The surface we are looking at lies near the amino terminus of MlrA, an HTH-type transcriptional regulator from Escherichia coli. Here a short helix and its neighbouring loops present a mix of hydrophobic and charged side chains. Everything we say about structure and binding comes from computed predictions, with nothing measured.

Here is the target: MALYTIGEVALLCDINPVTLRAWQRRYGLLKPQRTDGGHRLFNDADIDRIREIKRWIDNGVQVSKVKMLLSNENVDVQNGWRDQQETLLTYLQSGNLHSLRTWIKERGQDYPAQTLTTHLFIPLRRRLQCQQPTLQALLAILDGVLINYIAICLASARKKQGKDALVVGWNIQDTTRLWLEGWIASQQGWRIDVLAHSLNQLRPELFEGRTLLVWCGENRTSAQQQQLTSWQEQGHDIFPLGI

And here is our starting point, a 75-residue minibinder that cannot be reliably placed on it: MRLTPEERREFRRYLRRFIRAARRNPEIARYLEYLLDERGSRVYRLLFSSDPDVRAAFFREALREMKRLLRRYER

Computed backbone of the complex, before any changes:
Amino acid sequence: MALYTIGEVALLCDINPVTLRAWQRRYGLLKPQRTDGGHRLFNDADIDRIREIKRWIDNGVQVSKVKMLLSNENVDVQNGWRDQQETLLTYLQSGNLHSLRTWIKERGQDYPAQTLTTHLFIPLRRRLQCQQPTLQALLAILDGVLINYIAICLASARKKQGKDALVVGWNIQDTTRLWLEGWIASQQGWRIDVLAHSLNQLRPELFEGRTLLVWCGENRTSAQQQQLTSWQEQGHDIFPLGI
Amino acid sequence: MRLTPEERREFRRYLRRFIRAARRNPEIARYLEYLLDERGSRVYRLLFSSDPDVRAAFFREALREMKRLLRRYER
């Protein structure tokens, strides 16, 4: 019977150890053995359970409801990602910023940043990106709340051991998306600071001593890719974010 | 050059064998520690990079090396 450390499980299941700890501590979804030193050990049944939880979470099931699904009860899943997008929109339309911030914080505690970014925030933000004054105002509110929440998360993450990195946009317009990418990177072991403005001319020599994580938008150009490769060959500690 | 579902299944199968073998073999254990470095590892950062081609290349190289070490250990 094989036993695995949390790091081994993270690699086997492609899941951040922080998320695994939250599933065990907050929701009791996992019951690993512990060593005398308090380290978690997982068996093969735990691995299968983690994969099943991941499938439900990827389909938008609330973490709080997954325990019933794992007990093999016939429960119709009511809360897909579309429903969570509509809930967020409802909070935006209400104008109650306290409730909106609380709801976003709860999502951030329950899901990885990449999951929320991909399935909740990017899709809803796209629906709000319209030349209509009401939608522009809702997007501005959402973006403000998101950046504030992410800044708190990044500050908390910087209290832990990790490698320091600067996240910078290169020829991008979407500042909120830059913060979302920084948030994702912070859950990959980086201690992140996000630069406030996109740069049109990136000069890695100005940032020596720090790793530079560069977001070029959804589609890097061939010229940007060639320049990144050239900087890496010159020995600069610079890497692209995103696709 | 994204990983196929088949490649991911194969990687998981070999990784399980590799972890088990690491309990008894120091050379395998050293490579496993290299793969598992959560902080500061250049390989770990590339594994979680947003660039899927870089991730796929690392997975394929790791799989090849795991296979090589397992063959040596199992003889």
């Amino acid at each position: 019977m094989a036993l695995y450390t949390i790091g081994e499980v993270a690699l086997l299941c492609d899941i951040n150890p922080v998320t695994l700890r939250a599933w065990q501590r907050r929701y009791g979804l996992l019951k690993p053995q512990r060593t005398d030193g308090g380290h978690r050990l997982f068996n093969d049944a735990d691995i299968d359970r983690i994969r099943e939880i991941k499938r439900w979470i990827d389909n938008g099931v609330q973490v709080s409801k997954v325990k019933m699904l794992l007990s093999n009860e016939n429960v119709d899943v009511q809360n897909g990602w579309r429903d969570q997008q509509e809930t967020l929109l409802t909070y935006l339309q209400s104008g109650n910023l306290h409730s909106l911030r609380t709801w976003i914080k709860e999502r951030g505690q329950d899901y990885p940043a990449q999951t929320l970014t991909t399935h909740l925030f990017i899709p809803l933000r796209r629906r709000l990106q319209c030349q209509q004054p009401t939608l522009q105002a809702l997007l501005a509110i959402l973006d403000g709340v998101l950046i504030n929440y992410i800044a708190i998360c990044l500050a908390s993450a910087r209290k832990k051991q990790g490698k320091d990195a600067l996240v910078v946009g290169w020829n991008i317009q979407d500042t909120t998306r830059l913060w979302l990418e920084g948030w994702i990177a912070s859950q990959q072991g980086w201690r992140i600071d996000v630069l406030a403005h996109s740069l049109n001319q990136l000069r890695p020599e100005l940032f020596e001593g720090r790793t530079l994580l560069v977001w070029c938008g959804e589609n890097r150009t061939s010229a940007q890719q060639q320049q990144l490769t050239s900087w890496q060959e010159q020995g600069h500690d610079i890497f692209p974010l995103g696709i | 050059m994204r990983l196929t579902p088949e490649e991911r299944r194969e990687f998981r199968r070999y990784l399980r064998r590799f972890i088990r073998a690491a309990r008894r073999n120091p050379e395998i254990a050293r490579y496993l520690e290299y793969l598992l470095d959560e902080r500061g590892s250049r390989v770990y950062r590339l594994l979680f990079s947003s660039d899927p081609d870089v991730r796929a290349a690392f997975f394929r190289e790791a799989l090849r090396e795991m296979k090589r070490l397992l063959r040596r250990y199992e003889r």

With Glu38 to Trp, Ser50 to Tyr and Arg55 to His, the first candidate is predicted to bind less tightly than the start, though with some doubt. Two replacements fall in loops and one in helix 4. Neither design docks convincingly, so we have no contacts to explain this.

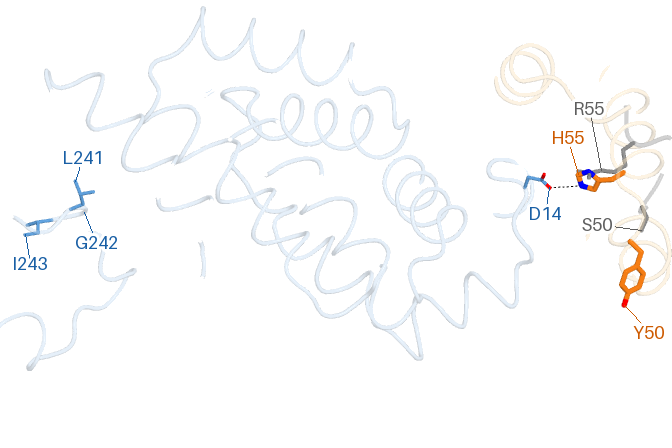
Binder Ser50 to Tyr and Arg55 to His, old side chains gray and new ones orange, with target Asp14, Leu241, Gly242 and Ile243 in blue. The close-ups each come from a single predicted structure, whose polar contacts are dashed; the description keeps to bonds found in a majority of the models.

Next, Ile19 to His, Ser50 to Trp and Asp51 to Gln: predicted to be a poorer binder than the start. Helix 1 trades a hydrophobic side chain for a polar ring, and a loop gains bulk and loses charge. The placement stays uncertain, and so does the cause.

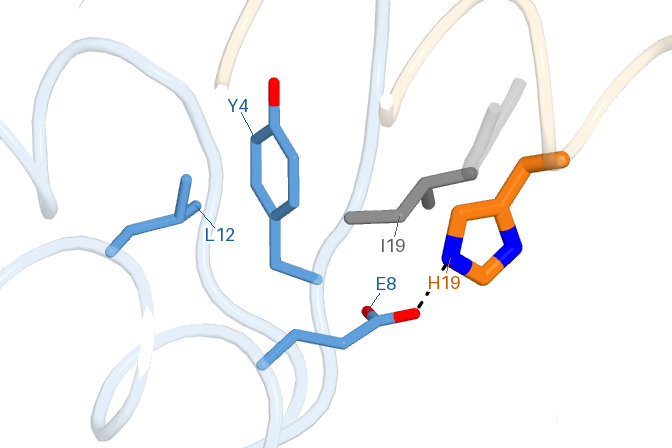
Binder Ile19 to His, beside target Tyr4, Glu8 and Leu12.

If we change Arg2 to Leu, Arg23 to Ala and Arg55 to Tyr, the binder's hold is predicted to loosen. Positive charges leave the opening loop, helix 1 and helix 4, but again there is no dependable interface to inspect.

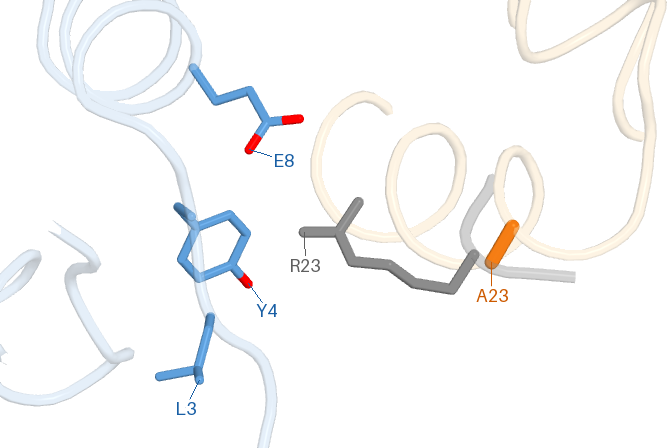
Binder Arg23 to Ala, with target Leu3, Tyr4 and Glu8.

In terms of predicted binding, the Glu38 to Gly candidate is probably impaired. Glycine removes a charge and makes its loop more flexible, though without a settled complex we cannot tell whether either matters. We keep the starting design.

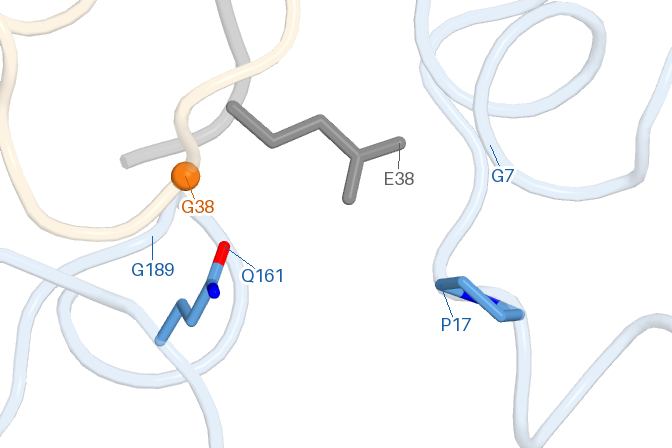
Binder Glu38 to Gly, with target Gly7, Pro17, Gln161 and Gly189.

With Leu36 to Thr, the candidate is expected to rank far above the start as a binder. It now takes a definite position, with Thr36, on helix 2, resting against target Gly7 and Glu8. Glycine lets a neighbouring helix come very close, and the shorter threonine plausibly suits that approach better than leucine. This becomes the best design so far.

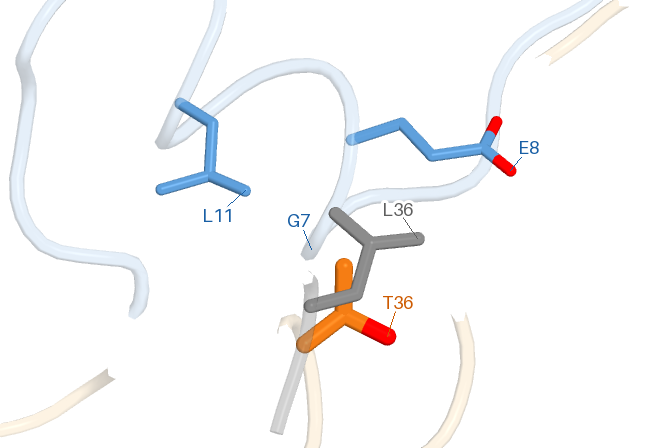
Binder Leu36 to Thr, facing target Gly7, Glu8 and Leu11.

Change Arg39 to Ser, and predicted binding is about preserved. This loop arginine touches and hydrogen bonds to target Gln161, whereas the serine makes a backbone hydrogen bond to target Lys163. The binder shifts, and its Arg42 exchanges a salt bridge with target Asp237 for a hydrogen bond to target Gln232. Gains and losses seem to cancel, and we keep Arg39.

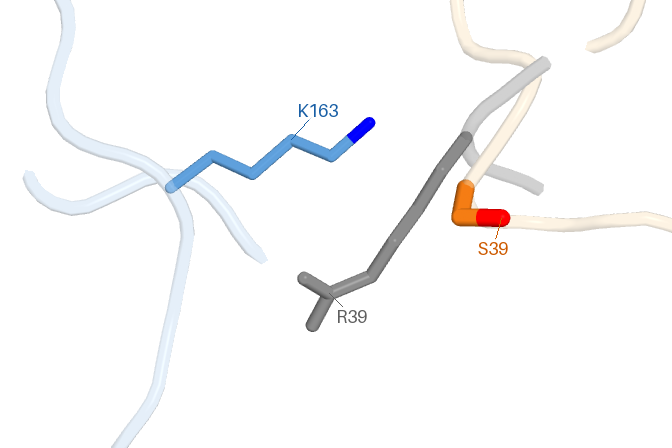
Binder Arg39 to Ser near target Lys163, with the old binder laid onto the new pose.

With Arg45 to Thr, the binder is predicted to bind less tightly than the best design so far. From helix 3, the arginine lies along target Lys163, Gln188, Gly189 and Trp190. Threonine hydrogen bonds to Gln188 and Trp190 but no longer reaches the others. Farther away, binder Arg23 and Leu32 lose contacts with target Leu3 and Glu8, respectively. The new hydrogen bonds apparently do not repay these losses.

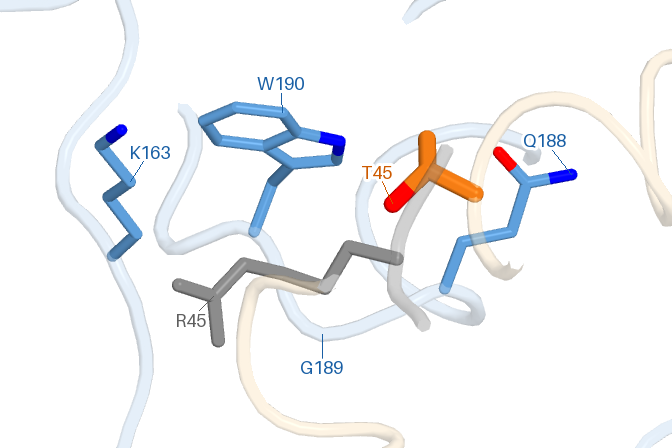
Binder Arg45 to Thr, with target Lys163, Gln188, Gly189 and Trp190.

Now Arg20 to Ala, Ile28 to Leu and Tyr44 to Phe: computed to be a better binder than the best design so far. Positions 20 and 28 make no lasting target contact, before or after. On helix 3, the ring at 44 sheds its hydroxyl, stays against target Leu11 and Pro17, and adds target Gly7. A less polar ring may suit that hydrophobic patch, though we cannot separate the three replacements. All go forward, despite a lost salt bridge between binder Arg8 and target Asp14.

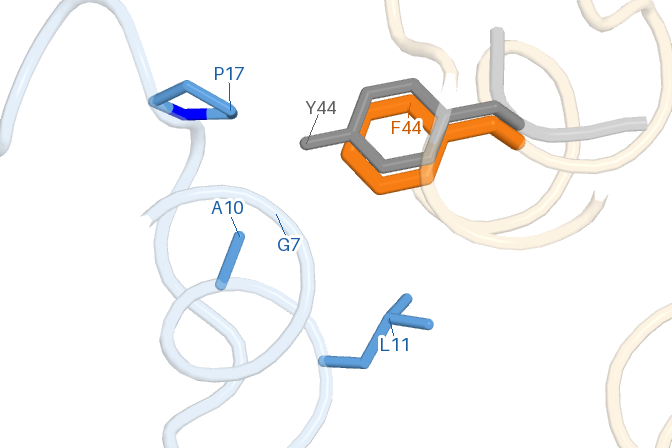
Binder Tyr44 to Phe, with target Gly7, Ala10, Leu11 and Pro17.

Given Leu15 to Phe, Arg45 to Asn and Ser50 to Gly, the binder's hold is expected to loosen. On helix 1, Phe15 keeps target Leu11 and Leu12 and adds Glu8. But binder Asn45 only grazes target Lys163, and binder Gly50 gives up the serine's hydrogen bonds to target Glu181 and the Gly242 backbone. Binder Leu35, Leu47 and Phe48 also come off target Leu11, so the losses plausibly outweigh the larger ring.

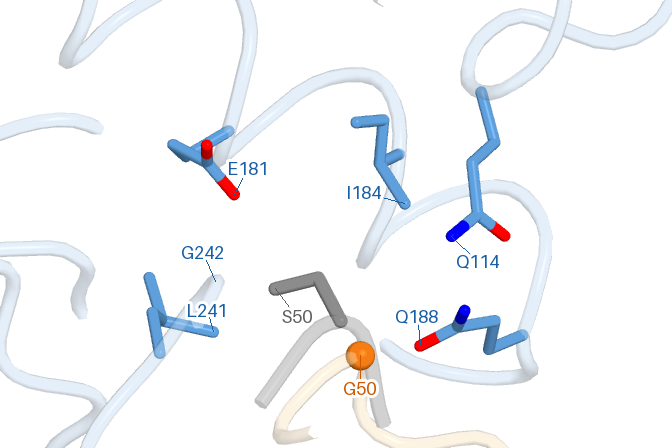
Binder Ser50 to Gly, among target residues including Glu181, Gln188 and Gly242.

For the candidate with Thr36 to Leu, Arg39 to Lys and Arg45 to Pro, modelled binding is impaired. The restored leucine still meets target Gly7 and Glu8, and adds Leu11, but the binder shifts, and its positions 39 and 45 lose their steady contacts. Proline may also distort helix 3, so we cannot blame the leucine alone.

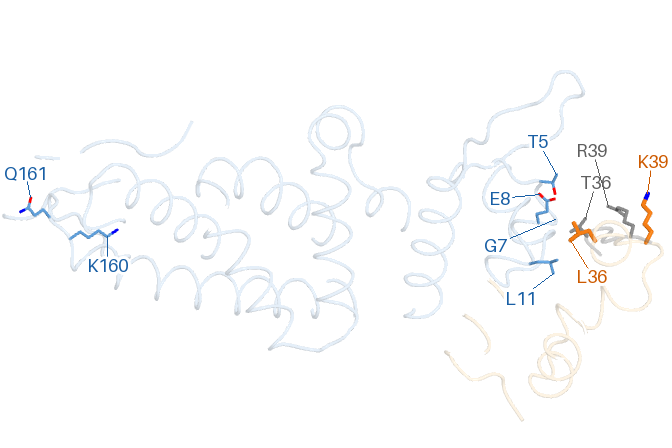
Binder Thr36 to Leu and Arg39 to Lys, with target residues including Gly7, Glu8, Leu11 and Gln161.

With Phe59 to Lys, the candidate is expected to rank above the best design so far as a binder. The phenylalanine, on helix 4, has no regular partner on the target, while lysine forms a salt bridge with target Asp14. Binder Ile19 also gains target Leu12, although binder Phe44 leaves target Gly7 and Leu11, and binder Arg45 leaves target Gln188. Pairing the aspartate's negative charge probably explains the gain, and we carry Lys59 forward.

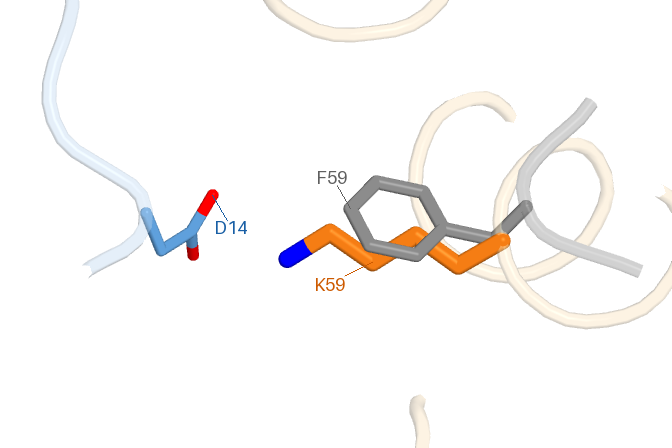
Binder Phe59 to Lys, beside target Asp14.

Change Met1 to Ser, Leu47 to Phe and Tyr73 to Ala, and computed binding is roughly preserved. Positions 1 and 73 stay off the interface. On helix 3, Leu47 touches target Leu11, and phenylalanine extends this to Ala10, Ile15 and Asn16. The binder shifts, however, and its Phe48 loses target Ile15. The neighbouring rings may simply be sharing one patch, and we leave these replacements behind.

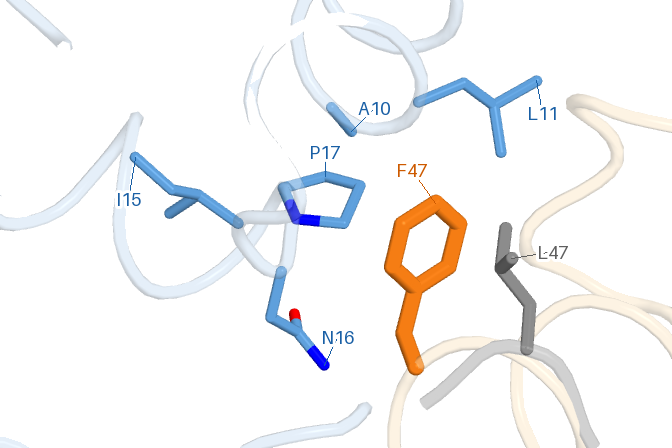
Binder Leu47 to Phe with target Ala10, Leu11, Ile15, Asn16 and Pro17, the old binder overlaid on the new pose.

With Val43 to Gly, the binder is predicted to bind far less tightly. Neither residue keeps contact with the target, and the changes elsewhere, such as binder Leu32 leaving target Glu8, hardly explain so large a drop. Glycine favors helices poorly and offers no side chain for packing, so it may undermine helix 3.

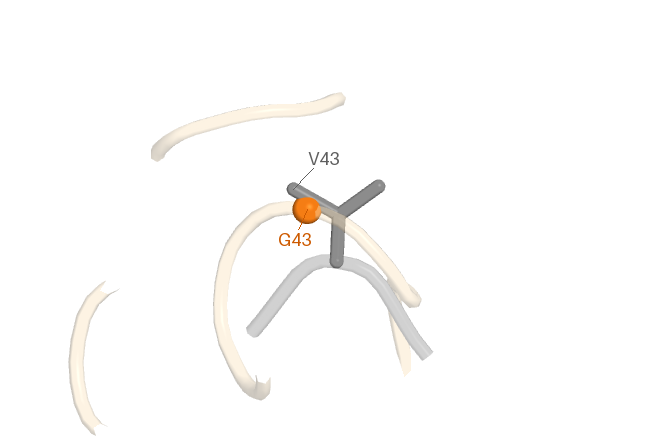
Binder Val43 to Gly, the old binder overlaid on the new pose, with no target residue near enough to draw.

Then Ile19 to Trp, Arg23 to Glu and Leu35 to Val: modelled as a much poorer binder than the best design so far. Beforehand, binder Ile19 nestles among target Tyr4, Glu8 and Leu12. Binder Arg23 pairs with target Glu8 and hydrogen bonds to the target's Leu3 backbone, while binder Leu35 just brushes target Leu11. Afterwards, no reliable placement remains. Tryptophan may be too bulky and glutamate may repel target Glu8, but neither is tested alone.

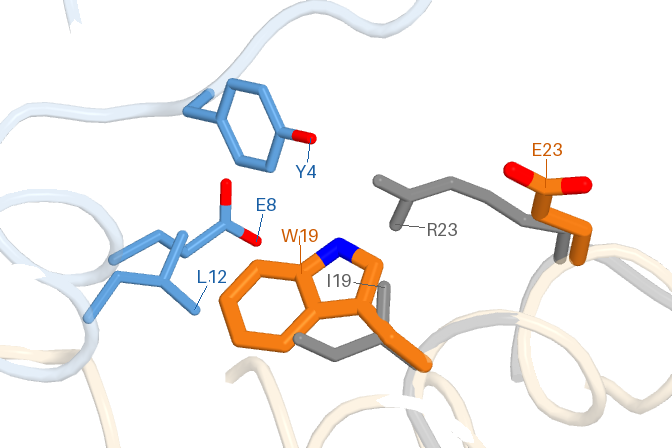
Binder Ile19 to Trp and Arg23 to Glu with target Tyr4, Glu8 and Leu12, the old binder overlaid on the new pose.

If we change Arg12 to Trp, Arg23 to Tyr and Lys59 to His, the hold is predicted to loosen greatly. On helix 1, tryptophan removes a positive charge near target Arg51, lies against that residue and target Leu12, and hydrogen bonds to the target backbone at Leu11 and Leu12. Yet the tyrosine and histidine abandon the salt bridges to target Glu8 and Asp14, and binder Arg16 loses target Tyr4 and Asp44. Those polar losses probably dominate.

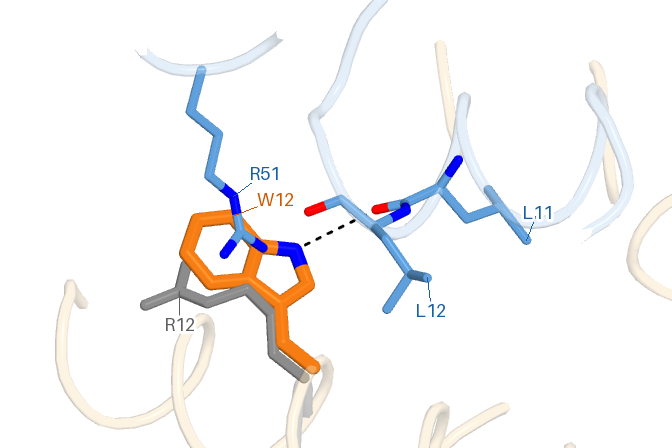
Binder Arg12 to Trp with target Leu11, Leu12 and Arg51, the old binder overlaid on the new pose.

As for Phe48 to Tyr, predicted binding is impaired. Both rings, on helix 3, cover target Ala10, Ile15, Asn16 and Pro17, and tyrosine adds a hydrogen bond to the target's Leu11 backbone. The contacts do not explain the decline; perhaps taking the hydroxyl out of water costs more than that bond returns.

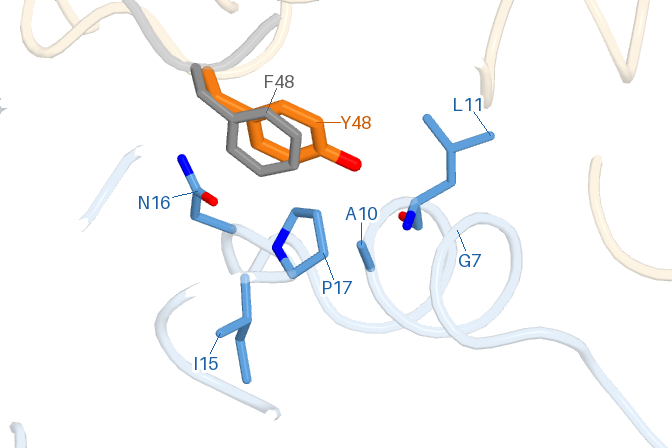
Binder Phe48 to Tyr, with target residues including Ala10, Leu11, Ile15, Asn16 and Pro17.

The best design overall therefore carries Arg20 to Ala, Ile28 to Leu, Leu36 to Thr, Tyr44 to Phe and Phe59 to Lys. It is predicted to bind far better than the start, with moderate confidence in its interface.

Here is its sequence: MRLTPEERREFRRYLRRFIAAARRNPELARYLEYLTDERGSRVFRLLFSSDPDVRAAFKREALREMKRLLRRYER

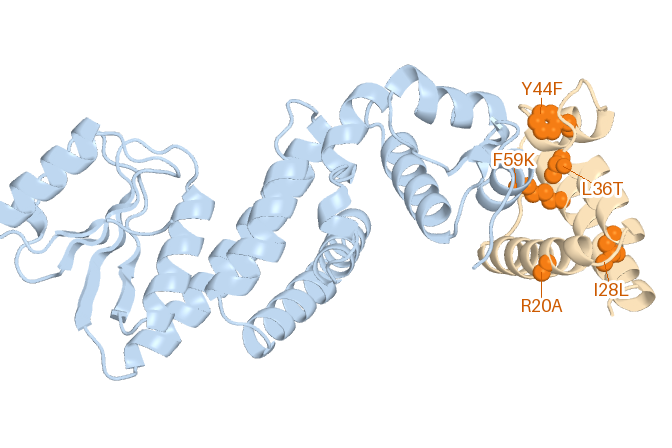
The whole final complex, target pale blue and binder pale orange, with side chains that differ from the start as orange spheres.

So what does this target want? The predictions favor a compact threonine at binder position 36, against target Gly7 and Glu8, and hydrophobic side chains nearby. Binder Leu15, Ile19 and Leu47 between them cover target Leu11 and Leu12, while binder Phe44 and Phe48 meet target Pro17. Around these, they favor complementary charges: binder Lys59 with target Asp14 and, on less direct evidence, binder Arg23, Arg16 and Glu38 with target Glu8, Asp44 and Arg21, respectively.

They also favor keeping binder Val43 and Arg45, although neither is among the final contacts. They discourage glycine at binder position 43, a hydroxyl on the ring at 48, and combinations that put a large ring at 19 or remove the positive charges at 23 and 59. Above all, they give little support to adding contacts at the expense of existing packing and charge pairs.